Side-chain changes in a minibinder against a mycobacterial YbaB/EbfC protein

The starting design was a 78-residue minibinder that laid its second helix along a strand of the target, a Mycobacterium protein of the YbaB/EbfC DNA-binding family, while its loops and fourth strand met a helical face. All structures and binding outcomes described here were computed by a structure prediction model, and none was measured.

Target sequence: MTDDDSADLVGLANLLDRVAGEARSEGGLVEVKVDSRGRVTDVWLDDRVSRVPADQLAEAIAEVCGAAFNDRLDRLAEVISDYDRTHGLANGVLDHLHAAVDRLR

Starting binder sequence: MKDDKLDYEIEKDSVSFEVGGFRIRLSKKFFQNKEFPDSDKPIELEPAEPFTAKELQKAYKEIIKSQEKILEEIEKEQ

Predicted starting complex, target first:
Amino acid sequence: MTDDDSADLVGLANLLDRVAGEARSEGGLVEVKVDSRGRVTDVWLDDRVSRVPADQLAEAIAEVCGAAFNDRLDRLAEVISDYDRTHGLANGVLDHLHAAVDRLR
Amino acid sequence: MKDDKLDYEIEKDSVSFEVGGFRIRLSKKFFQNKEFPDSDKPIELEPAEPFTAKELQKAYKEIIKSQEKILEEIEKEQ
């Protein structure tokens, strides 16, 4: 990168900072939300979870947390691609950013 | 809540909690915005049989409430 386009990327960083993720388990018994930093902000459990063996419930919660985090990563990739289409990122920056998101998977 | 009843221990790859009668183990990655946990670390529940969704949800909310403090402690040990 011979030219400093970093100031143009401040707008992208602000957009990425607003991205959140969410996911639900297959029966809708567990829902998890994560914020723009990937931190879990809410765990919701349907009353029916008391009928689920504890080991299975713990695994389901962990899987939904991972799915919520991956939902956030998918949305980050979308924001990056949309930004490139709208503003035109410098050569190789789009691929670099997508690779960075893929490394978080 | 001023209750210091969130008992936890930071382990090599995880944090183990005793909260609300539950034993919960979460990967350090839960706090570090990284790959989520290995499913071989289940919730151990006490009392064993009936629990309510609200009780378990409350236990997770207590963990969430402390997550910044826990992250700071994890980073101190690295």
């Amino acid at each position: 990168m011979t030219d400093d386009d970093s100031a143009d990327l401040v707008g992208l960083a602000n957009l990425l900072d607003r991205v959140a993720g969410e996911a639900r388990s297959e029966g809708g018994l567990v829902e998890v939300k994560v914020d723009s930093r990937g931190r879990v902000t809410d765990v919701w459990l349907d009353d029916r979870v008391s009928r689920v063996p504890a080991d299975q419930l713990a695994e389901a919660i962990a899987e939904v947390c991972g799915a919520a985090f991956n939902d956030r990563l998918d949305r980050l990739a979308e924001v990056i691609s949309d930004y490139d289409r709208t503003h035109g990122l410098a050569n190789g920056v789009l691929d670099h950013l997508h690779a960075a998101v893929d490394r978080l998977r | 809540m001023k209750d210091d009843k969130l008992d936890y221990e930071i382990e090599k790859d995880s944090v183990s909690f005793e909260v609300g009668g539950f034993r919960i183990r979460l990967s350090k990655k839960f706090f570090q915005n990284k790959e989520f946990p290995d499913s071989d670390k289940p919730i151990e529940l006490e009392p064993a049989e009936p629990f309510t969704a609200k009780e378990l949800q409350k236990a997770y909310k207590e963990i969430i409430k402390s997550q910044e403090k826990i992250l700071e402690e994890i980073e101190k040990e690295q």

Along the binder's second helix, Ala53, Leu56, Gln57, Tyr60, Ile64, Gln67 and Glu68 followed the target from Arg39 to Asp47. Binder Gln57 and Gln67 formed hydrogen bonds to the backbone of target Leu45 and Val40, respectively, and binder Glu68 made a salt bridge with target Arg39. The binder's Phe30, Asn33, Phe36, Ile43 and Phe51 completed the interface. Each step made one mutation in the best design so far and was judged against that design.

1. The first step put leucine in place of Ile43, a residue of the binder's fourth strand that rested on target Ile61. Predicted affinity fell, and isoleucine was kept. The variant could not be placed on the target with confidence. Since the two side chains are equal in size, the difference may lie in isoleucine's branching near the backbone, which suits a strand.

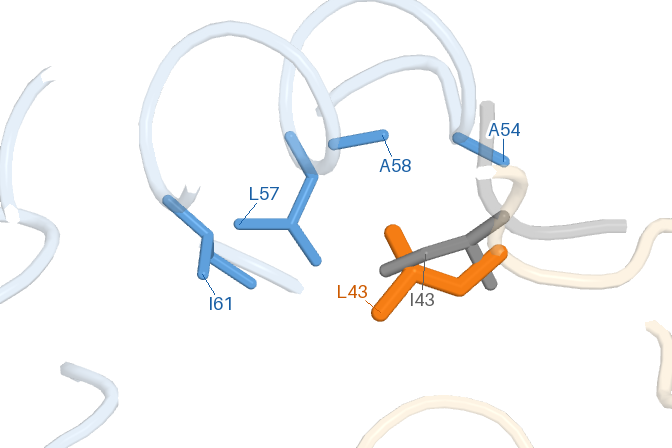
Leucine (orange) in place of binder Ile43 (gray), with target Ala54, Leu57, Ala58 and Ile61 in blue. Dashes in these pictures mark polar contacts in a single prediction; the text goes by what most predictions agree on, which may be fewer bonds.

2. Tyrosine was tried in place of Phe36, a binder loop residue lying against target Cys65, Gly66 and Phe69. Predicted binding was essentially unchanged, so the starting design stood. The new ring only grazed target Ala62 and Cys65, which suggested that a large side chain could sit here in more than one way.

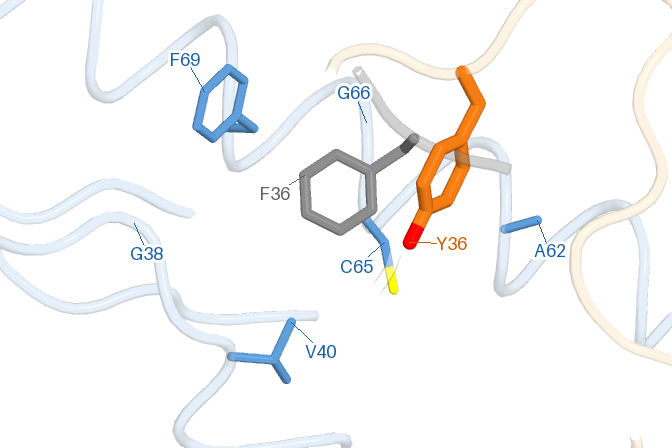
Tyrosine in place of binder Phe36, with target Ala62, Cys65, Gly66 and Phe69.

3. In the binder's second helix, phenylalanine went in place of Gln67, which touched target Arg39 and hydrogen-bonded to the backbone of target Val40. The variant was expected to be a far weaker binder and was dropped. No reliable bound arrangement emerged, perhaps because a rigid, bulky ring was hard to accommodate beside the target's backbone.

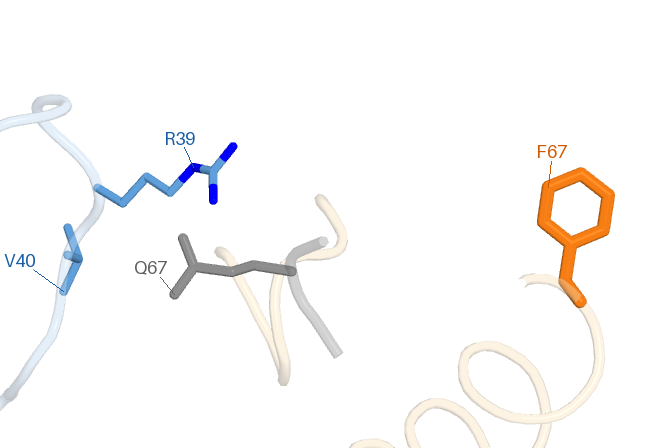
Phenylalanine in place of binder Gln67, overlaid on the earlier design's pose, with target Arg39 and Val40.

4. Glycine was introduced in place of Asn33, a binder loop residue that hydrogen-bonded to the backbone of target Arg37 and lay against target Gly38. Predicted affinity rose, making this the best design so far. Glycine made only glancing contact with target Arg37, Gly38, Arg39 and Phe69, so the contacts did not explain the gain. Its wider range of backbone angles may have eased the turn of the loop.

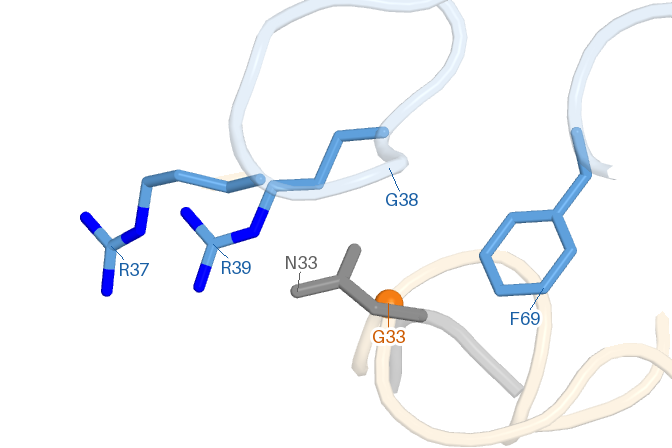
Glycine in place of binder Asn33, with target Arg37, Gly38, Arg39 and Phe69.

5. The same binder loop received proline in place of Glu35, which had no consistent contact with the target. Predicted binding was much stronger, and the mutation was carried forward with Gly33. Proline settled against target Phe69, Asn70, Leu73 and Arg105. Elsewhere, binder Glu68 added packing against target Arg39, while binder Ile64 left target Thr41. A compact nonpolar ring probably suited this partly hydrophobic patch better than a carboxylate, and it may also have stiffened the loop.

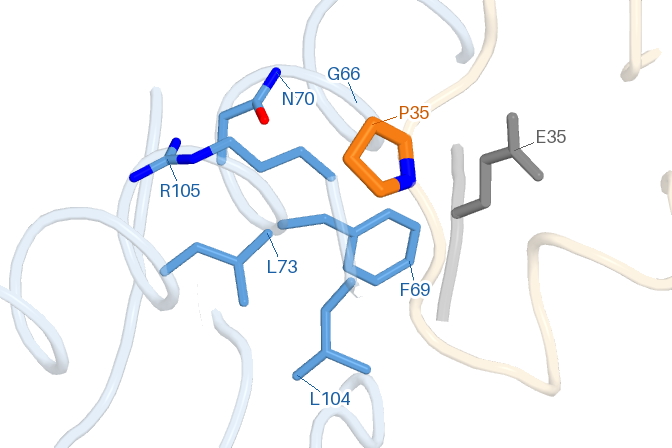
Proline in place of binder Glu35, with the old binder overlaid on the new pose beside target Phe69, Asn70, Leu73 and Arg105.

6. Isoleucine was put in place of Leu56, which projected from the binder's second helix onto target Leu45. Predicted affinity fell sharply, and leucine stayed. Isoleucine still reached target Leu45, and the binder's own Leu45 gained contact with target Ala54, but binder Pro35 lost target Asn70 and Leu73, and binder Phe51 lost target Ser50. Branching near the backbone is less favorable in a helix and may have altered how the binder was seated.

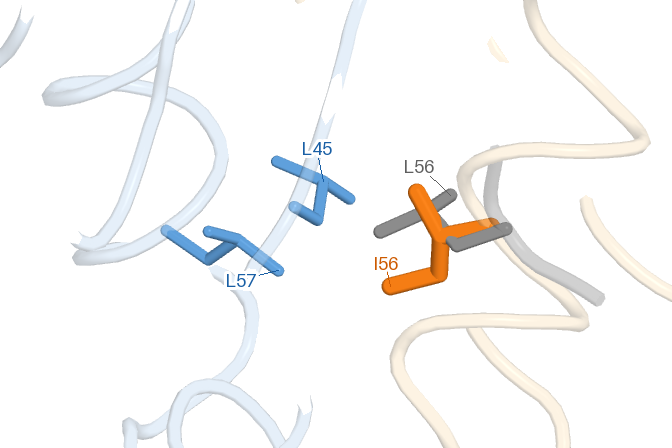
Isoleucine in place of binder Leu56, with target Leu45 and Leu57.

7. This step tested aspartate in place of binder Gln67, the neighbor of target Arg39 and hydrogen-bond partner of target Val40. Predicted binding was far weaker, and the mutation was discarded. The model found no dependable placement for the variant. Despite the nearby arginine, a short charged side chain may have been poorly tolerated near backbone carbonyls, and aspartate also tends to destabilize helices.

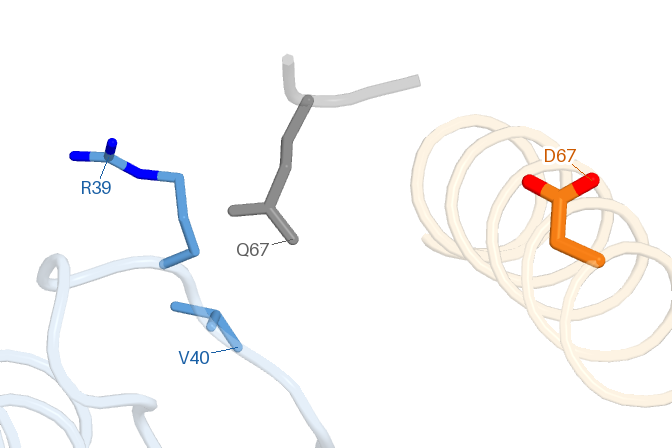
Aspartate in place of binder Gln67, overlaid on the earlier design's pose, with target Arg39 and Val40.

8. Glutamate went in place of Ala53, which sat early in the binder's second helix against target Leu45 and Asp47. A large fall in predicted affinity followed, so alanine was retained. The variant's position on the target was uncertain. A longer, acidic side chain plausibly crowded the site and was repelled by target Asp47.

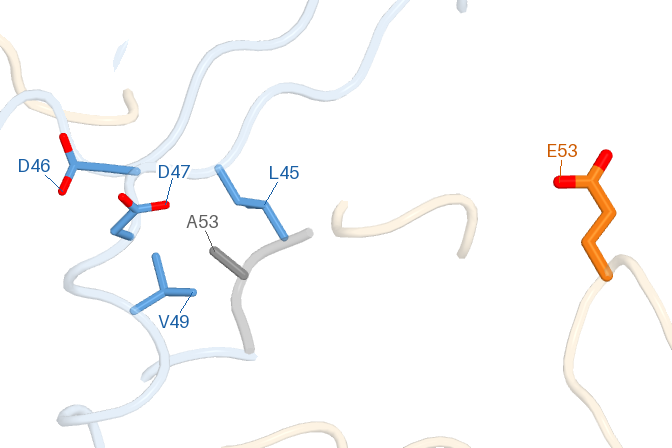
Glutamate in place of binder Ala53, overlaid on the earlier design's pose, with target Leu45, Asp46, Asp47 and Val49.

9. Tryptophan was tried in place of binder Leu56, which touched target Leu45. This design was expected to bind much more weakly and was set aside. The indole reached target Leu45 and Ile61, and binder Leu45 met target Ala58, but packing was lost between binder Phe51 and target Ser50 and between binder Glu68 and target Arg39. The added bulk may have disturbed the fit at both ends of the helix.

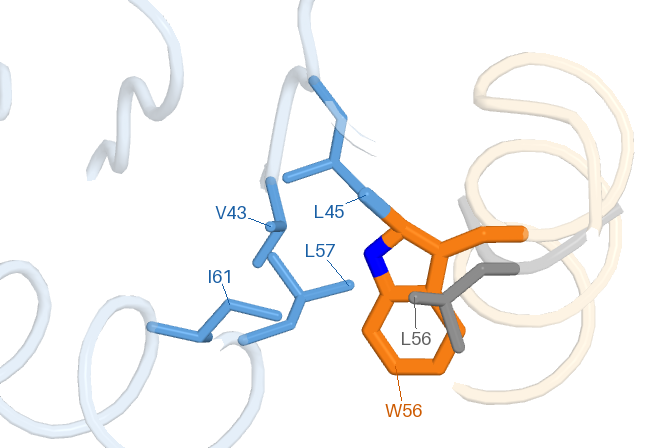
Tryptophan in place of binder Leu56, with target Val43, Leu45, Leu57 and Ile61.

10. Arginine in place of binder Leu56 changed the same contact with target Leu45. Predicted affinity dropped steeply, and leucine again remained. Arginine hydrogen-bonded to the backbone of target Val52 and lay against target Leu57. Binder Ile64 regained target Thr41, but binder Pro35 lost target Asn70, Leu73 and Arg105. The new bond probably could not repay the cost of placing a charge among hydrophobic residues.

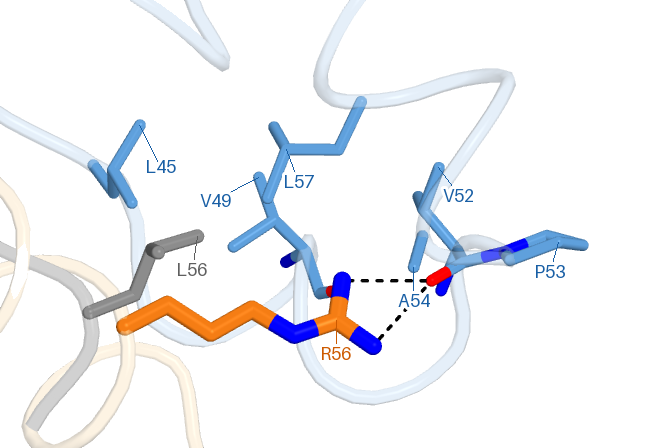
Arginine in place of binder Leu56, with target Leu45, Val52 and Leu57.

11. Glycine was put in place of binder Ala53, removing the methyl group beside target Leu45 and Asp47. Predicted binding was weaker, and the mutation was not kept. Glycine made a backbone hydrogen bond to target Asp47, and binder Ile64 touched target Thr41, but binder Pro35 lost target Asn70 and Leu73, and binder Phe36 lost target Phe69. Alanine likely offered both a snug fit and a steadier helix.

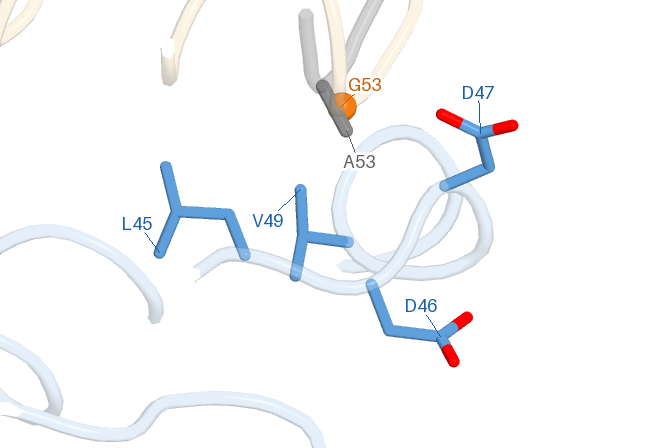
Glycine in place of binder Ala53, with target Leu45, Asp46, Asp47 and Val49.

12. Serine was introduced in place of binder Gln67, shortening the side chain that met target Arg39 and the backbone of target Val40. Predicted affinity held about level, and glutamine stayed. Serine had no persistent target contact, and binder Ile64, Pro35 and Phe36 showed the same gains and losses as in the preceding step. The glutamine's hydrogen bond thus appeared dispensable, implying that phenylalanine and aspartate had brought penalties of their own.

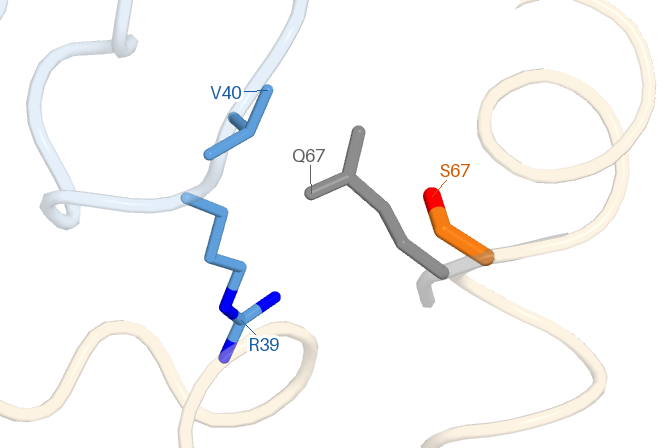
Serine in place of binder Gln67, with target Arg39 and Val40.

13. Glutamine went in place of Phe51, a binder loop residue resting on target Ser50 and Leu57. The result was expected to be a much weaker binder and was rejected. Glutamine merely brushed target Ser50. Binder Ile64 gained target Thr41, whereas binder Pro47 lost target Ala54 and binder Pro35 lost target Asn70 and Leu73. The aromatic ring had probably provided a hydrophobic anchor that a polar amide could not.

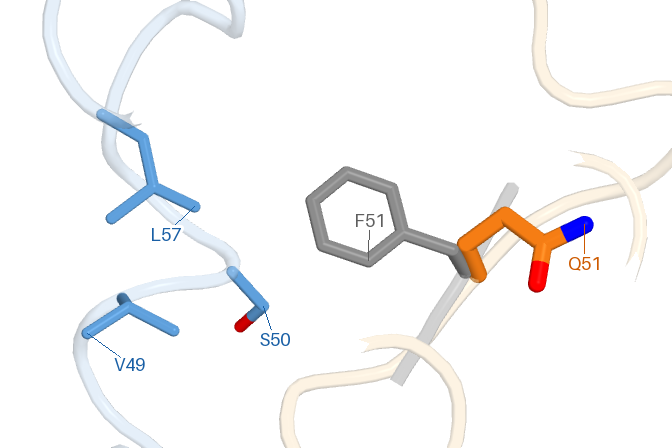
Glutamine in place of binder Phe51, with target Val49, Ser50 and Leu57.

14. Threonine was tested in place of binder Phe36, which at this stage lay against target Ala62 and Phe69. Predicted binding weakened greatly, and phenylalanine was kept. No trustworthy pose was obtained. Threonine, small and partly polar, may have covered too little of the target helix.

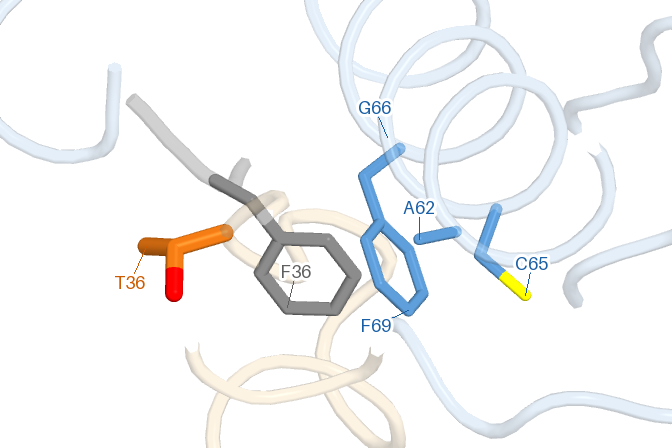
Threonine in place of binder Phe36, overlaid on the earlier design's pose, with target Ala62, Cys65, Gly66 and Phe69.

15. The binder's second helix received phenylalanine in place of Tyr60, whose ring contacted target Val43 and Ile61. Predicted affinity rose, and the mutation joined Gly33 and Pro35 in the best design so far. The ring kept the same partners, so contacts alone did not account for the rise. Removing the hydroxyl may have avoided the cost of burying a polar group between nonpolar side chains.

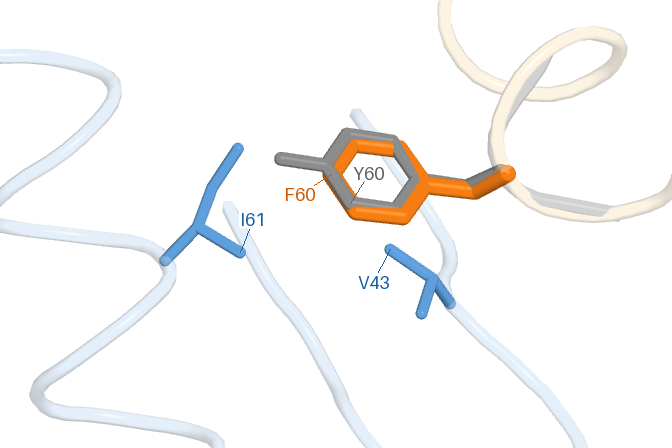
Phenylalanine in place of binder Tyr60, with target Val43 and Ile61.

16. Lysine was put in place of Arg23, a residue of the binder's third strand with no regular target contact. There was little change in predicted binding, and arginine remained. Lysine likewise stayed clear of the target, so exchanging one positive side chain for another here presumably mattered little.

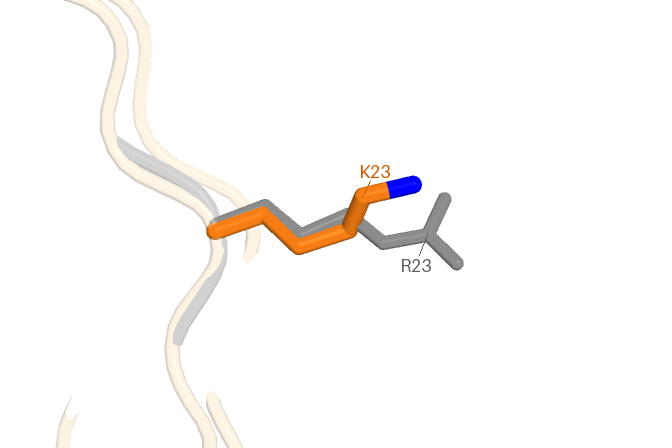
Lysine in place of binder Arg23, with no target residue near enough to be drawn.

17. Leucine was tried in place of binder Phe36, which now touched target Ala62, Cys65, Gly66 and Phe69. Predicted affinity was about the same, and the mutation was not adopted. Leucine retained only target Ala62, while binder Phe30, Pro35 and Pro42 lost target Cys65, Asn70 and Ala62, respectively. Together with the tyrosine and threonine results, this suggested that nonpolar bulk mattered more here than aromaticity or any particular contact.

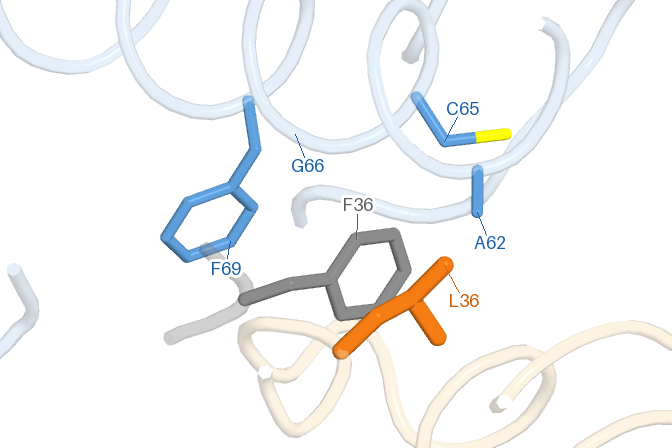
Leucine in place of binder Phe36, with target Ala62, Cys65, Gly66 and Phe69.

18. Tyrosine went in place of Lys34, a binder loop residue that only skimmed target Phe69 and Leu104. Predicted binding was far weaker, and lysine was retained. Tyrosine found no lasting partner, and the binder shifted on the target. Binder Val15 met target Asp55 and Ala58, and binder Phe17 also met Ala58, while binder Phe30 lost target Val40 and Cys65 and binder Pro35 lost target Phe69. The ring may have reshaped the loop, although the lysine's slight contacts did not explain so large an effect.

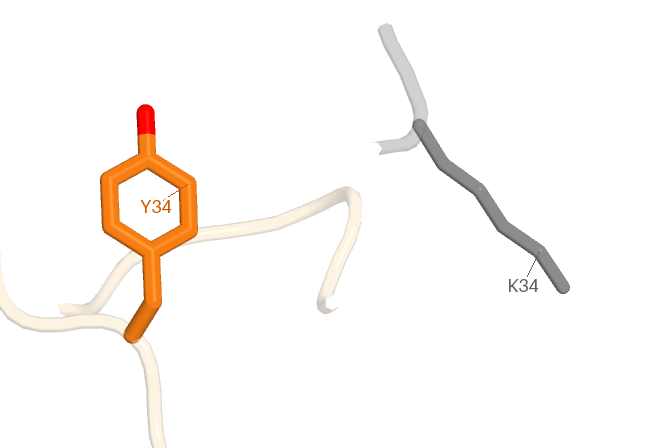
Tyrosine in place of binder Lys34, with the old binder overlaid on the new pose and no target residue near enough to be drawn.

The best design overall carried glycine in place of Asn33, proline in place of Glu35 and phenylalanine in place of Tyr60. Its interface was modelled with confidence, and it was expected to be a far stronger binder than the starting design.

Final binder sequence: MKDDKLDYEIEKDSVSFEVGGFRIRLSKKFFQGKPFPDSDKPIELEPAEPFTAKELQKAFKEIIKSQEKILEEIEKEQ

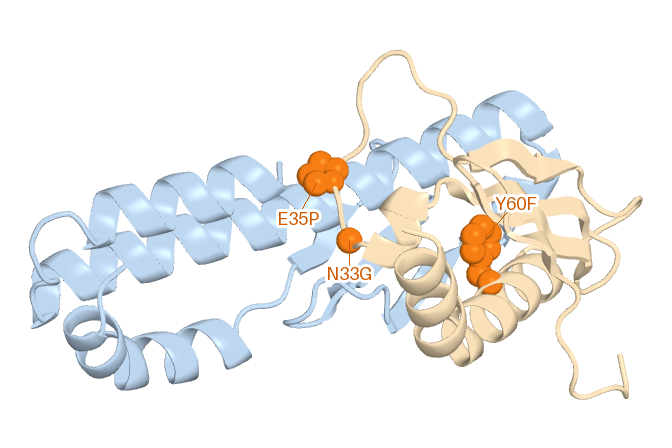
The whole final complex, with the target in pale blue, the binder in pale orange and the side chains that differ from the start as orange spheres.

Against this target, the predictions favored a closely fitted hydrophobic interface with polar contacts along its edge. In the binder's second helix, this meant alanine at 53 beside target Leu45 and Asp47, leucine at 56 on target Leu45, and phenylalanine at 60 against target Val43 and Ile61. Facing the target's helices, they favored binder isoleucine at 43, phenylalanine at 51, a large, mostly nonpolar residue at 36, and proline at 35 against target Phe69 and Leu73, with glycine nearby at 33. Binder Phe30 and Ile64 added packing, Gln57 a hydrogen bond and Glu68 a salt bridge, although no mutation tested their importance. Binder position 67 accepted glutamine or serine.

The predictions argued against glutamate or glycine at binder position 53, altered branching at 43 or 56, and extra bulk or charge at 56. They also disfavored smaller polar residues at 36 and 51, phenylalanine or aspartate at 67, and tyrosine at 34.